The target is RelE, an addiction module toxin from Bifidobacteriaceae, shown here as a sequence that may be only one domain of the protein. RelE toxins are best known for cutting messenger RNA on the ribosome.

Target sequence: MPKPPFYSPIYLRDVKKYKQKHYDIEQVINIVRLICNGADSRELATYRDHILKGSYKGVHELHVSADVLLLYQVKEDCIIFLRLGSHDDLF

The site considered here joins one face of a helix (Pro9, Tyr11, Leu12, Arg13, Val15, Lys16, Lys19) to strand residues Phe6, Tyr7, Gln73, Ile80 and Leu82, with loop residues such as Pro4, Lys75, Asp77 and Cys78 at its edges. It is a greasy, aromatic surface fringed mostly by positive charge.

The binder is a nanobody, numbered sequentially along the chain. Its three variable loops are CDR1, CDR2 and CDR3.

Starting binder: EVQLVESGGGLVQPGGSLRLSCAASGGTSGDFIDGWFRQAPGKEREFVAAINILLGTTAYADSVKGRFTISADNSKNTAYLQMNSLKPEDTAVYYCAKLSDDVDLDWGQGTLVTVSS

Co-folded model of the target and the binder:
Amino acid sequence: MPKPPFYSPIYLRDVKKYKQKHYDIEQVINIVRLICNGADSRELATYRDHILKGSYKGVHELHVSADVLLLYQVKEDCIIFLRLGSHDDLF
Amino acid sequence: EVQLVESGGGLVQPGGSLRLSCAASGGTSGDFIDGWFRQAPGKEREFVAAINILLGTTAYADSVKGRFTISADNSKNTAYLQMNSLKPEDTAVYYCAKLSDDVDLDWGQGTLVTVSS
Repeated sequence: MPKPPFYSPIYLRDVKKYKQKHYDIEQVINIVRLICNGADSRELATYRDHILKGSYKGVHELHVSADVLLLYQVKEDCIIFLRLGSHDDLF
Repeated sequence: EVQLVESGGGLVQPGGSLRLSCAASGGTSGDFIDGWFRQAPGKEREFVAAINILLGTTAYADSVKGRFTISADNSKNTAYLQMNSLKPEDTAVYYCAKLSDDVDLDWGQGTLVTVSS
């Protein structure tokens, strides 16, 4: 069953920065849609989606493109989108 | 801490309309109500509608699309759910929700909507 997206305030600021740099945000929107509609592991494997460990337990890291990562969590009732950015910016 | 208070529930006939309100208080600047969920007796809580006023987007569960409309008034820290063409299966306790710490949703107390002849 599809889950609704919720966006952290930090994620929204991240998206705004990428829009100001003229990044193609439509890629991100399409991926968010796939995640919320319950895309299977085959579809998400194209983006090297995986679950982080340690202090980020339960957080997914997904590669929108070579230098742009999407961090999100899957909750019972929703998907929470946490961050969008380069590895250096996020970690 | 943000406190959420729902209001506007009640008894209404099938085909009728209700408008729910959710007010947020005790929060910081930029605290926005994110959406509505509902729970019918003996069922799991389910998503109804969401709004993100910063992105200008809304989302609805398939079961309510075309009948329910979510909106918000930023100046009052208030969100609304306009429910039209109500059906008996819409009978539930309606909860508003807010993402308060990037990890979890905070819920209000709920307001009961009963749709019955």

All structures and outcomes here are computed, and no experiment stands behind them. Each trial is judged against the incumbent, the best design so far. At the outset, the modelling gives the incumbent no dependable placement on the target.

Does leucine 99 to tyrosine, a swap in CDR3, hurt the binder's binding? Yes, it is predicted to hurt it, and the incumbent stays. Neither version has a trustworthy placement, so no contact explains the result.

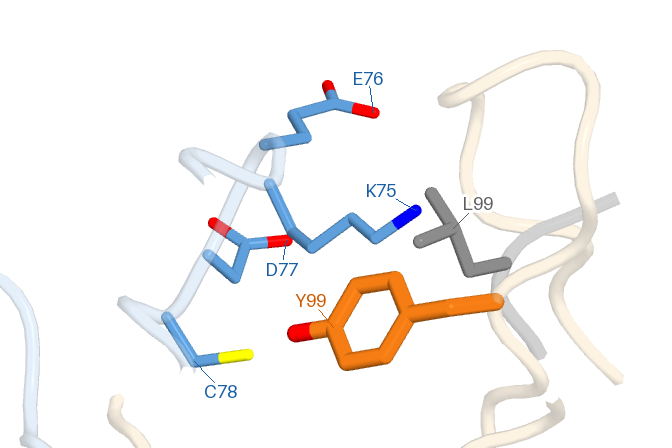
Leucine 99 to tyrosine, with the old binder laid onto the new pose: old side chain gray, new one orange, and target residues Lys75, Glu76, Asp77 and Cys78 blue. Here and below, any dashes link polar atoms that lie close in one sampled model; only those that persist from model to model count as bonds in the text.

Does aspartate 34 to tyrosine, in CDR1, make this binder stickier to the target? No, it is predicted to be less sticky, so the incumbent keeps its aspartate. The swap trades a small charged side chain for a large aromatic one, but without a reliable pose on either side the cause stays open.

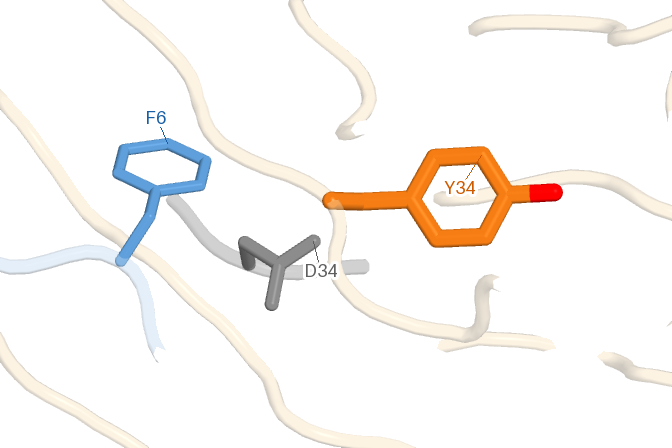
Aspartate 34 to tyrosine, drawn with target residue Phe6.

Hypothetically, would leucine 54 to phenylalanine, in CDR2, make this binder worse at binding the target or better? Neither, by prediction, and the incumbent is unchanged. Both side chains are greasy, which may be why little shifts, though no dependable contacts exist to confirm it.

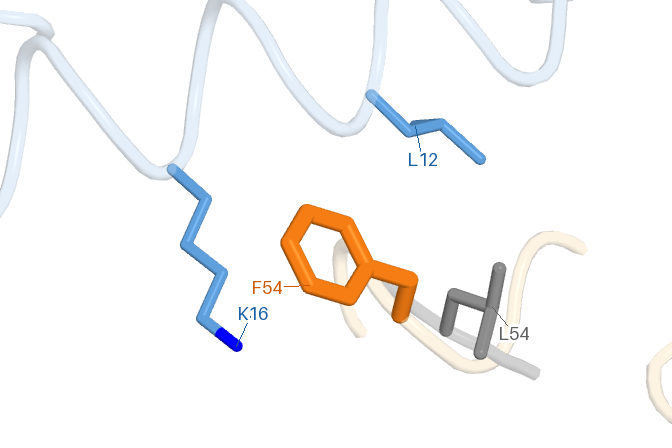
Leucine 54 to phenylalanine, drawn with target residues Leu12 and Lys16.

Is a four-part swap an upgrade over the incumbent for binding: aspartate 34 to asparagine in CDR1, alanine 50 to threonine in CDR2, and aspartate 102 to asparagine with leucine 105 to glycine in CDR3? No, it is a predicted downgrade and is dropped. It removes two negative charges and one greasy side chain, but the poses are too uncertain to say which change matters.

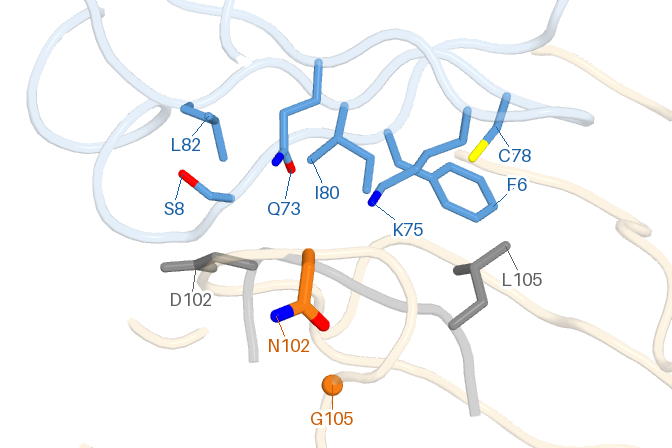
Aspartate 102 to asparagine and leucine 105 to glycine, drawn with target residues including Phe6, Lys75, Cys78 and Leu82.

Please excuse the basic question, but what does valine 103 to asparagine, in CDR3, do to affinity for the target? It raises it, according to the prediction, and the new version becomes the incumbent. Val103 had no reliable contacts. Asn103 lies against the target's Ile80 and Leu82, while its backbone hydrogen-bonds to Lys75. A polar side chain may suit this edge, where greasy residues meet a lysine.

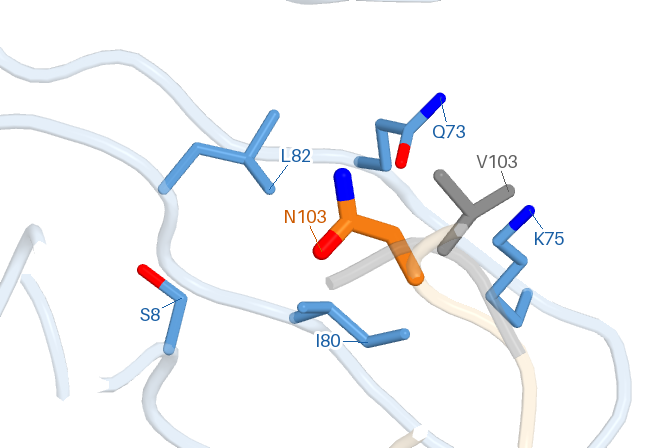
Valine 103 to asparagine, drawn with target residues Ser8, Gln73, Lys75, Ile80 and Leu82.

Does pairing leucine 55 to isoleucine in CDR2 with aspartate 104 to tyrosine in CDR3 hurt binding? Yes, the pair is predicted to hurt it, and the incumbent stands. In the incumbent, Leu55 nestles against the target's Tyr7 and Leu12, and Asp104 forms a salt bridge with Lys75. The new version has no dependable pose. Losing the negative charge opposite Lys75 may contribute, but the two swaps cannot be separated.

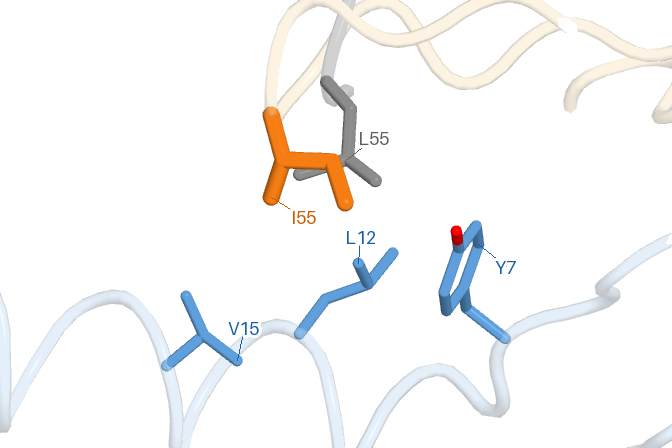
Leucine 55 to isoleucine, drawn with target residues Tyr7, Leu12 and Val15.

Is the binder stickier to the target with alanine 50 to tryptophan, in CDR2? No, the prediction is less sticky, and the alanine stays. Ala50 only grazes the target's Phe6, and with Trp50 the placement is no longer reliable. The likeliest reason is size: the largest side chain of all goes where a very small one sat.

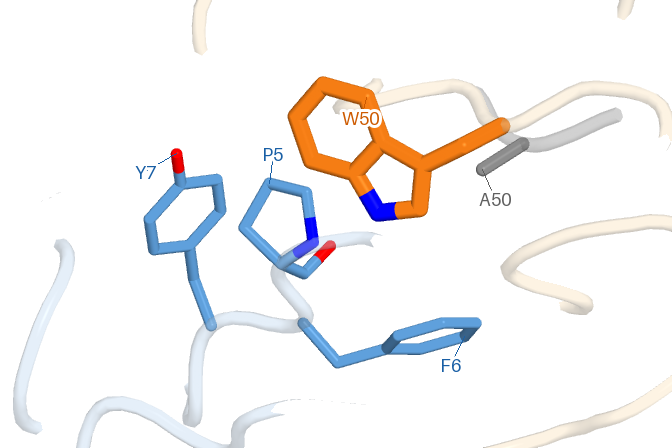
Alanine 50 to tryptophan, drawn with target residues Pro5, Phe6 and Tyr7.

Would isoleucine 33 to serine, in CDR1, leave the binder worse at binding, or better? Better, the modelling predicts, and this version becomes the incumbent. Ile33 made no steady contact. Ser33 rests on the target's Phe6, and its side chain hydrogen-bonds to the backbone of Tyr7. Phe37 also gains Pro4, while Asp34 loses Phe6 and Asn103 loses Ile80. A small polar side chain seems able to use a backbone that isoleucine cannot hydrogen-bond.

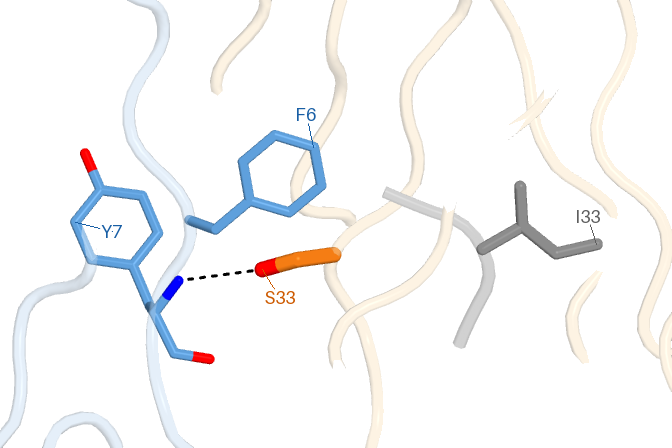
Isoleucine 33 to serine, with the old binder laid onto the new pose and target residues Phe6 and Tyr7 drawn.

Is this combination an upgrade on the incumbent: glycine 30 to aspartate in CDR1, asparagine 52 to alanine in CDR2, and leucine 99 to valine with asparagine 103 to aspartate in CDR3? Yes, it is a predicted upgrade and is carried forward. Gly30 brushed Pro9, whereas Asp30 has no steady contact. Residue 52 stays on Tyr7 and residue 103 on Leu82. Val99 keeps Leu99's contacts with Tyr7, Ser8 and Ile80 and adds Phe6. Elsewhere, Asp31 gains a salt bridge with Lys16, Phe47 reaches Phe6 and Leu54 reaches Val15, but Ser33 loses its listed contacts and Phe37 loses Pro4. Added negative charge may suit this lysine-rich site, though no single swap can be credited.

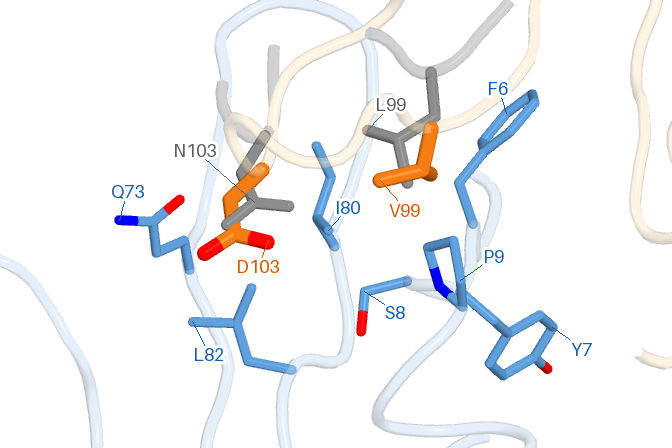
Leucine 99 to valine and asparagine 103 to aspartate, drawn with target residues including Phe6, Tyr7, Ile80 and Leu82.

What do aspartate 101 to glutamate and aspartate 104 to glutamate, both in CDR3, do to affinity? They leave it about where it was, by prediction, so the incumbent remains. Asp101 merely brushes Pro9, while Glu101 settles on it and forms a salt bridge with Arg13. Asp104 skims Lys75 and Ile80, while Glu104 forms a salt bridge with Lys75. The charge is the same before and after, which may be why the new bridges bring no clear gain.

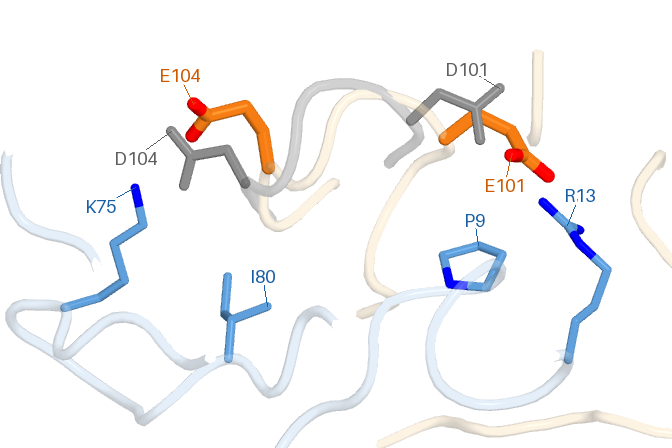
Aspartate 104 to glutamate and aspartate 101 to glutamate, drawn with target residues Pro9, Arg13, Lys75 and Ile80.

Does leucine 55 to phenylalanine, in CDR2, hurt binding? Yes, it is predicted to, and leucine is kept. Leu55 touches the target's Tyr7 and Val15. Phe55 touches both and also Tyr11, Leu12, Ile25 and Ile29. More contact comes with a poorer prediction, so the contacts do not explain this one.

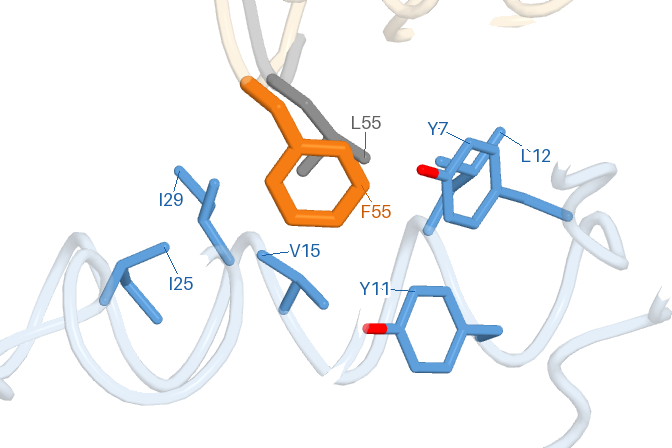
Leucine 55 to phenylalanine, drawn with target residues Tyr7, Tyr11, Leu12, Val15, Ile25 and Ile29.

Is the binder stickier with threonine 28 to arginine in CDR1, leucine 54 to tyrosine in CDR2, and valine 99 to isoleucine with aspartate 101 to leucine in CDR3? No, it is predicted to be far less sticky, and the incumbent holds. Leu54 lies along Leu12, Val15, Lys16 and Lys19, with a backbone hydrogen bond to Lys19. Tyr54 keeps only Lys16. Residue 28 touches nothing steadily before or after, and residues 99 and 101 keep their contacts. Ser33 regains its hydrogen bond to Tyr7's backbone, but Phe47 loses Phe6. Lost greasy contact around residue 54 is a plausible factor, not an isolated one.

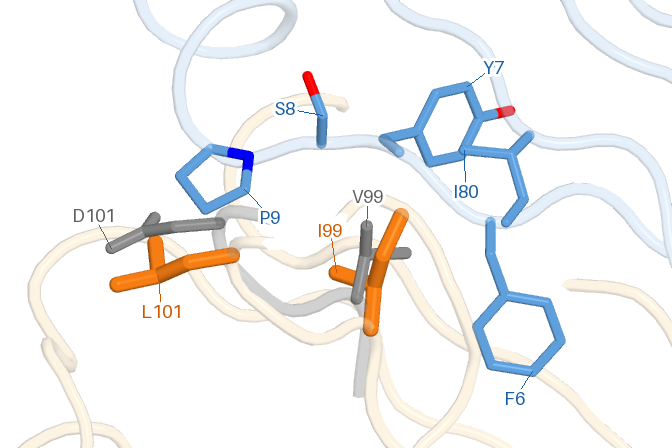
Valine 99 to isoleucine and aspartate 101 to leucine, drawn with target residues Phe6, Tyr7, Ser8, Pro9 and Ile80.

Do alanine 50 to lysine in CDR2 and aspartate 103 to asparagine in CDR3 make the binder worse, or better? Worse, by prediction, and neither is kept. Ala50 lightly touches Pro5 and Phe6, while Lys50 presses on both and on Tyr7. Asn103 keeps Leu82 and adds a backbone hydrogen bond to Lys75, but Phe47 loses Phe6. Placing a charged lysine among greasy residues may cost more than its contacts return, though the swaps came together.

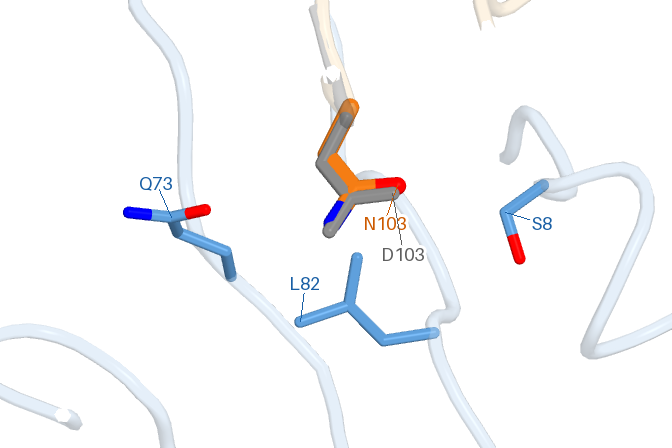
Aspartate 103 to asparagine, drawn with target residues Ser8, Gln73 and Leu82.

Are aspartate 103 to glycine and aspartate 104 to asparagine, both in CDR3, an upgrade over the incumbent? No, they are a predicted downgrade and go no further. Asp103 sits firmly on Leu82, whereas Gly103 makes only light contact with Gln73, Lys75, Ile80 and Leu82. Residue 104 touches Lys75 lightly in both versions and loses Ile80. Two negative charges near a lysine disappear, which may matter, but the shares are unknown.

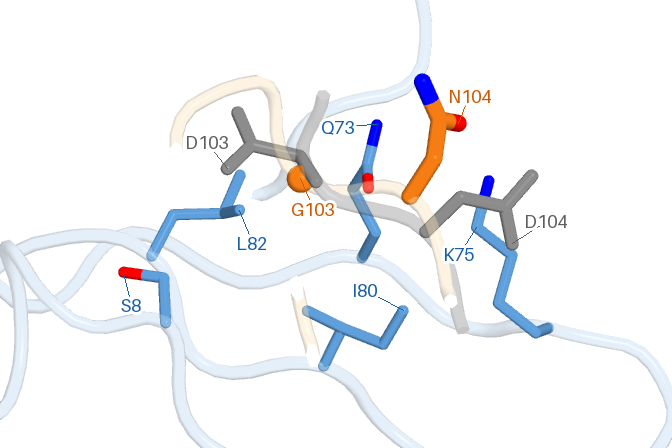
Aspartate 103 to glycine and aspartate 104 to asparagine, drawn with target residues Ser8, Gln73, Lys75, Ile80 and Leu82.

And what do aspartate 34 to methionine in CDR1 and isoleucine 53 to threonine in CDR2 do to affinity? They raise it, the prediction says, and this version becomes the incumbent. Residue 34 brushes Phe6 before and after, and residue 53 has no steady contact in either version. The gains lie nearby: Ser33 rests on Tyr7 and hydrogen-bonds to its backbone, and Ala50 settles on Phe6. Leu54 loses its backbone bond to Lys19, and Leu55 loses Val15. An uncharged, greasy methionine may sit more easily beside Phe6 than aspartate does, but the pair is not separated.

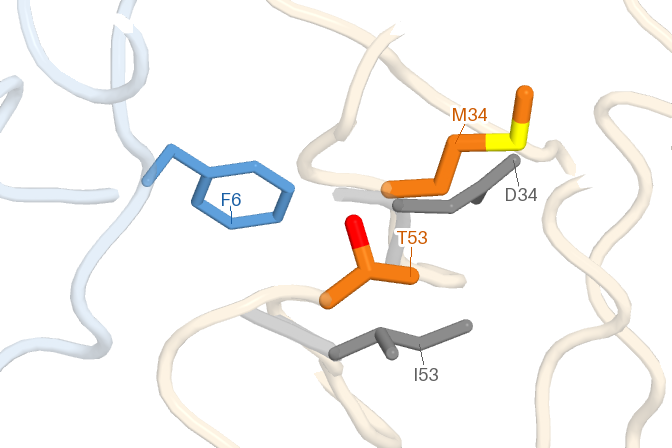
Aspartate 34 to methionine and isoleucine 53 to threonine, drawn with target residue Phe6.

Does serine 33 to arginine, in CDR1, hurt binding? Yes, badly, according to the prediction, and the serine stays. Arg33 still hydrogen-bonds to Tyr7's backbone, but it leans on Pro9 and Leu12 rather than Tyr7. Ala50 loses Phe6, and Leu54 loses Val15 and Lys16. A long, charged side chain probably crowds a place that suits a small one.

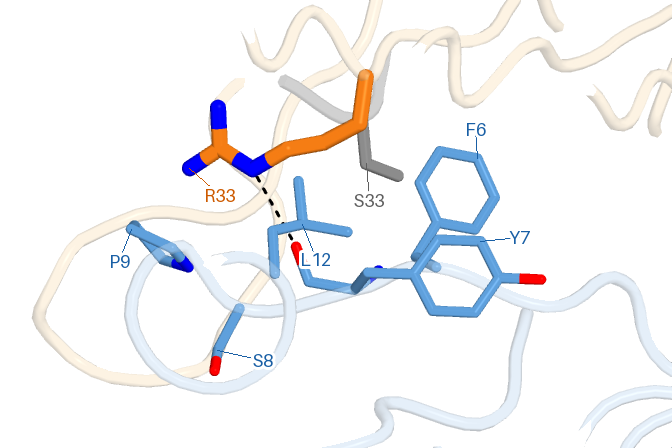
Serine 33 to arginine, drawn with target residues Phe6, Tyr7, Ser8, Pro9 and Leu12.

Is the binder stickier with aspartate 31 to serine, phenylalanine 32 to tyrosine and glycine 35 to threonine in CDR1, plus threonine 57 to glycine in CDR2? No, it is predicted to be far less sticky, and all four are dropped. Asp31 rests on Leu12, while Phe32, Gly35 and Thr57 only skim Leu12, Phe6 and Tyr7 respectively. Afterward no dependable pose remains, and nothing shows which swap is responsible.

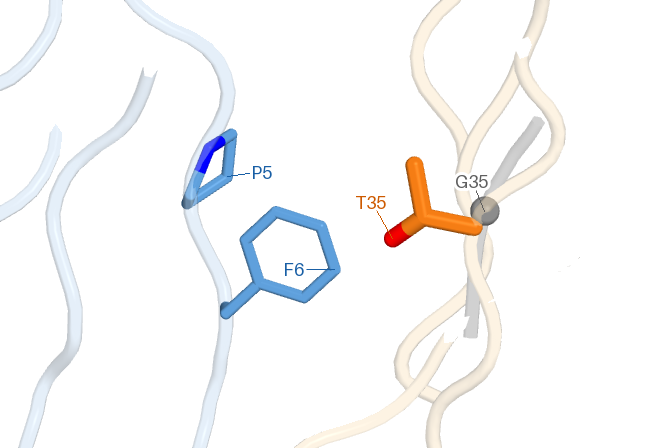
Glycine 35 to threonine, drawn with target residues Pro5 and Phe6.

Would aspartate 103 to glutamate, in CDR3, make the binder worse, or better? Neither, by prediction, so the incumbent stays. Both side chains lie against Leu82 and carry the same charge, which may be why little changes.

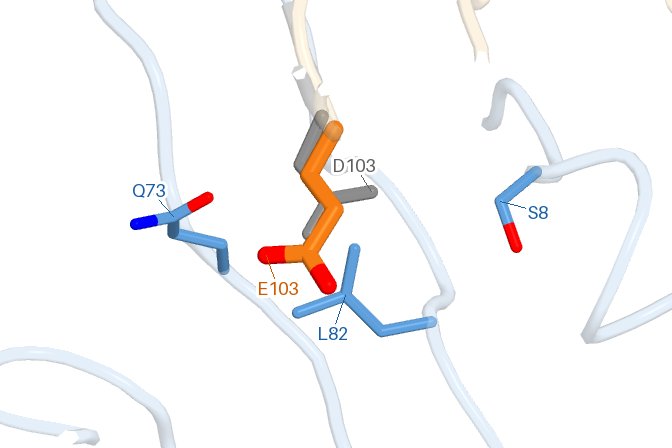
Aspartate 103 to glutamate, drawn with target residues Ser8, Gln73 and Leu82.

So which design is the overall best? It is the one that gained methionine 34 and threonine 53, on top of the earlier accepted swaps. It is predicted to bind far better than the start, with a confident modelled interface.

Final binder: EVQLVESGGGLVQPGGSLRLSCAASGGTSDDFSMGWFRQAPGKEREFVAAIATLLGTTAYADSVKGRFTISADNSKNTAYLQMNSLKPEDTAVYYCAKVSDDDDLDWGQGTLVTVSS

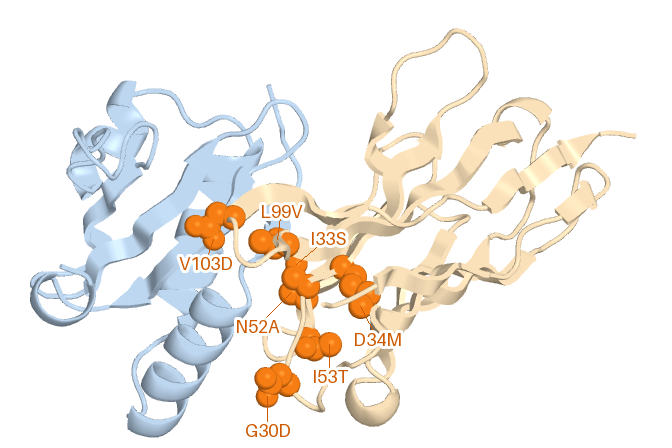
The whole final complex, with the target pale blue, the binder pale orange, and side chains that differ from the start shown as orange spheres.

What, then, does this target want from a binder? The predictions favor a greasy core with small residues at its tight points and negative charge around it. Val99 covers Phe6, Tyr7, Ser8 and Ile80, Phe47 meets Pro4 and Phe6, and Leu105 meets Phe6 and Cys78. Leu54 and Leu55 cover the helix, and at 55 both isoleucine (in a pair) and phenylalanine fare worse. Position 33 favors a small polar side chain that can reach Tyr7's backbone. Position 50 favors alanine: tryptophan fails alone, and threonine and lysine fail in company. Near the target's basic residues, acids look useful: Asp30 pairs with Arg13, and aspartate or glutamate serves equally at 103. Methionine at 34 is promising but was never tested alone.

What is best avoided? Bulk or added positive charge at 33 and 50, and stripping acids from CDR3 near Lys75. Extra contacts are no guarantee either, as phenylalanine 55 shows.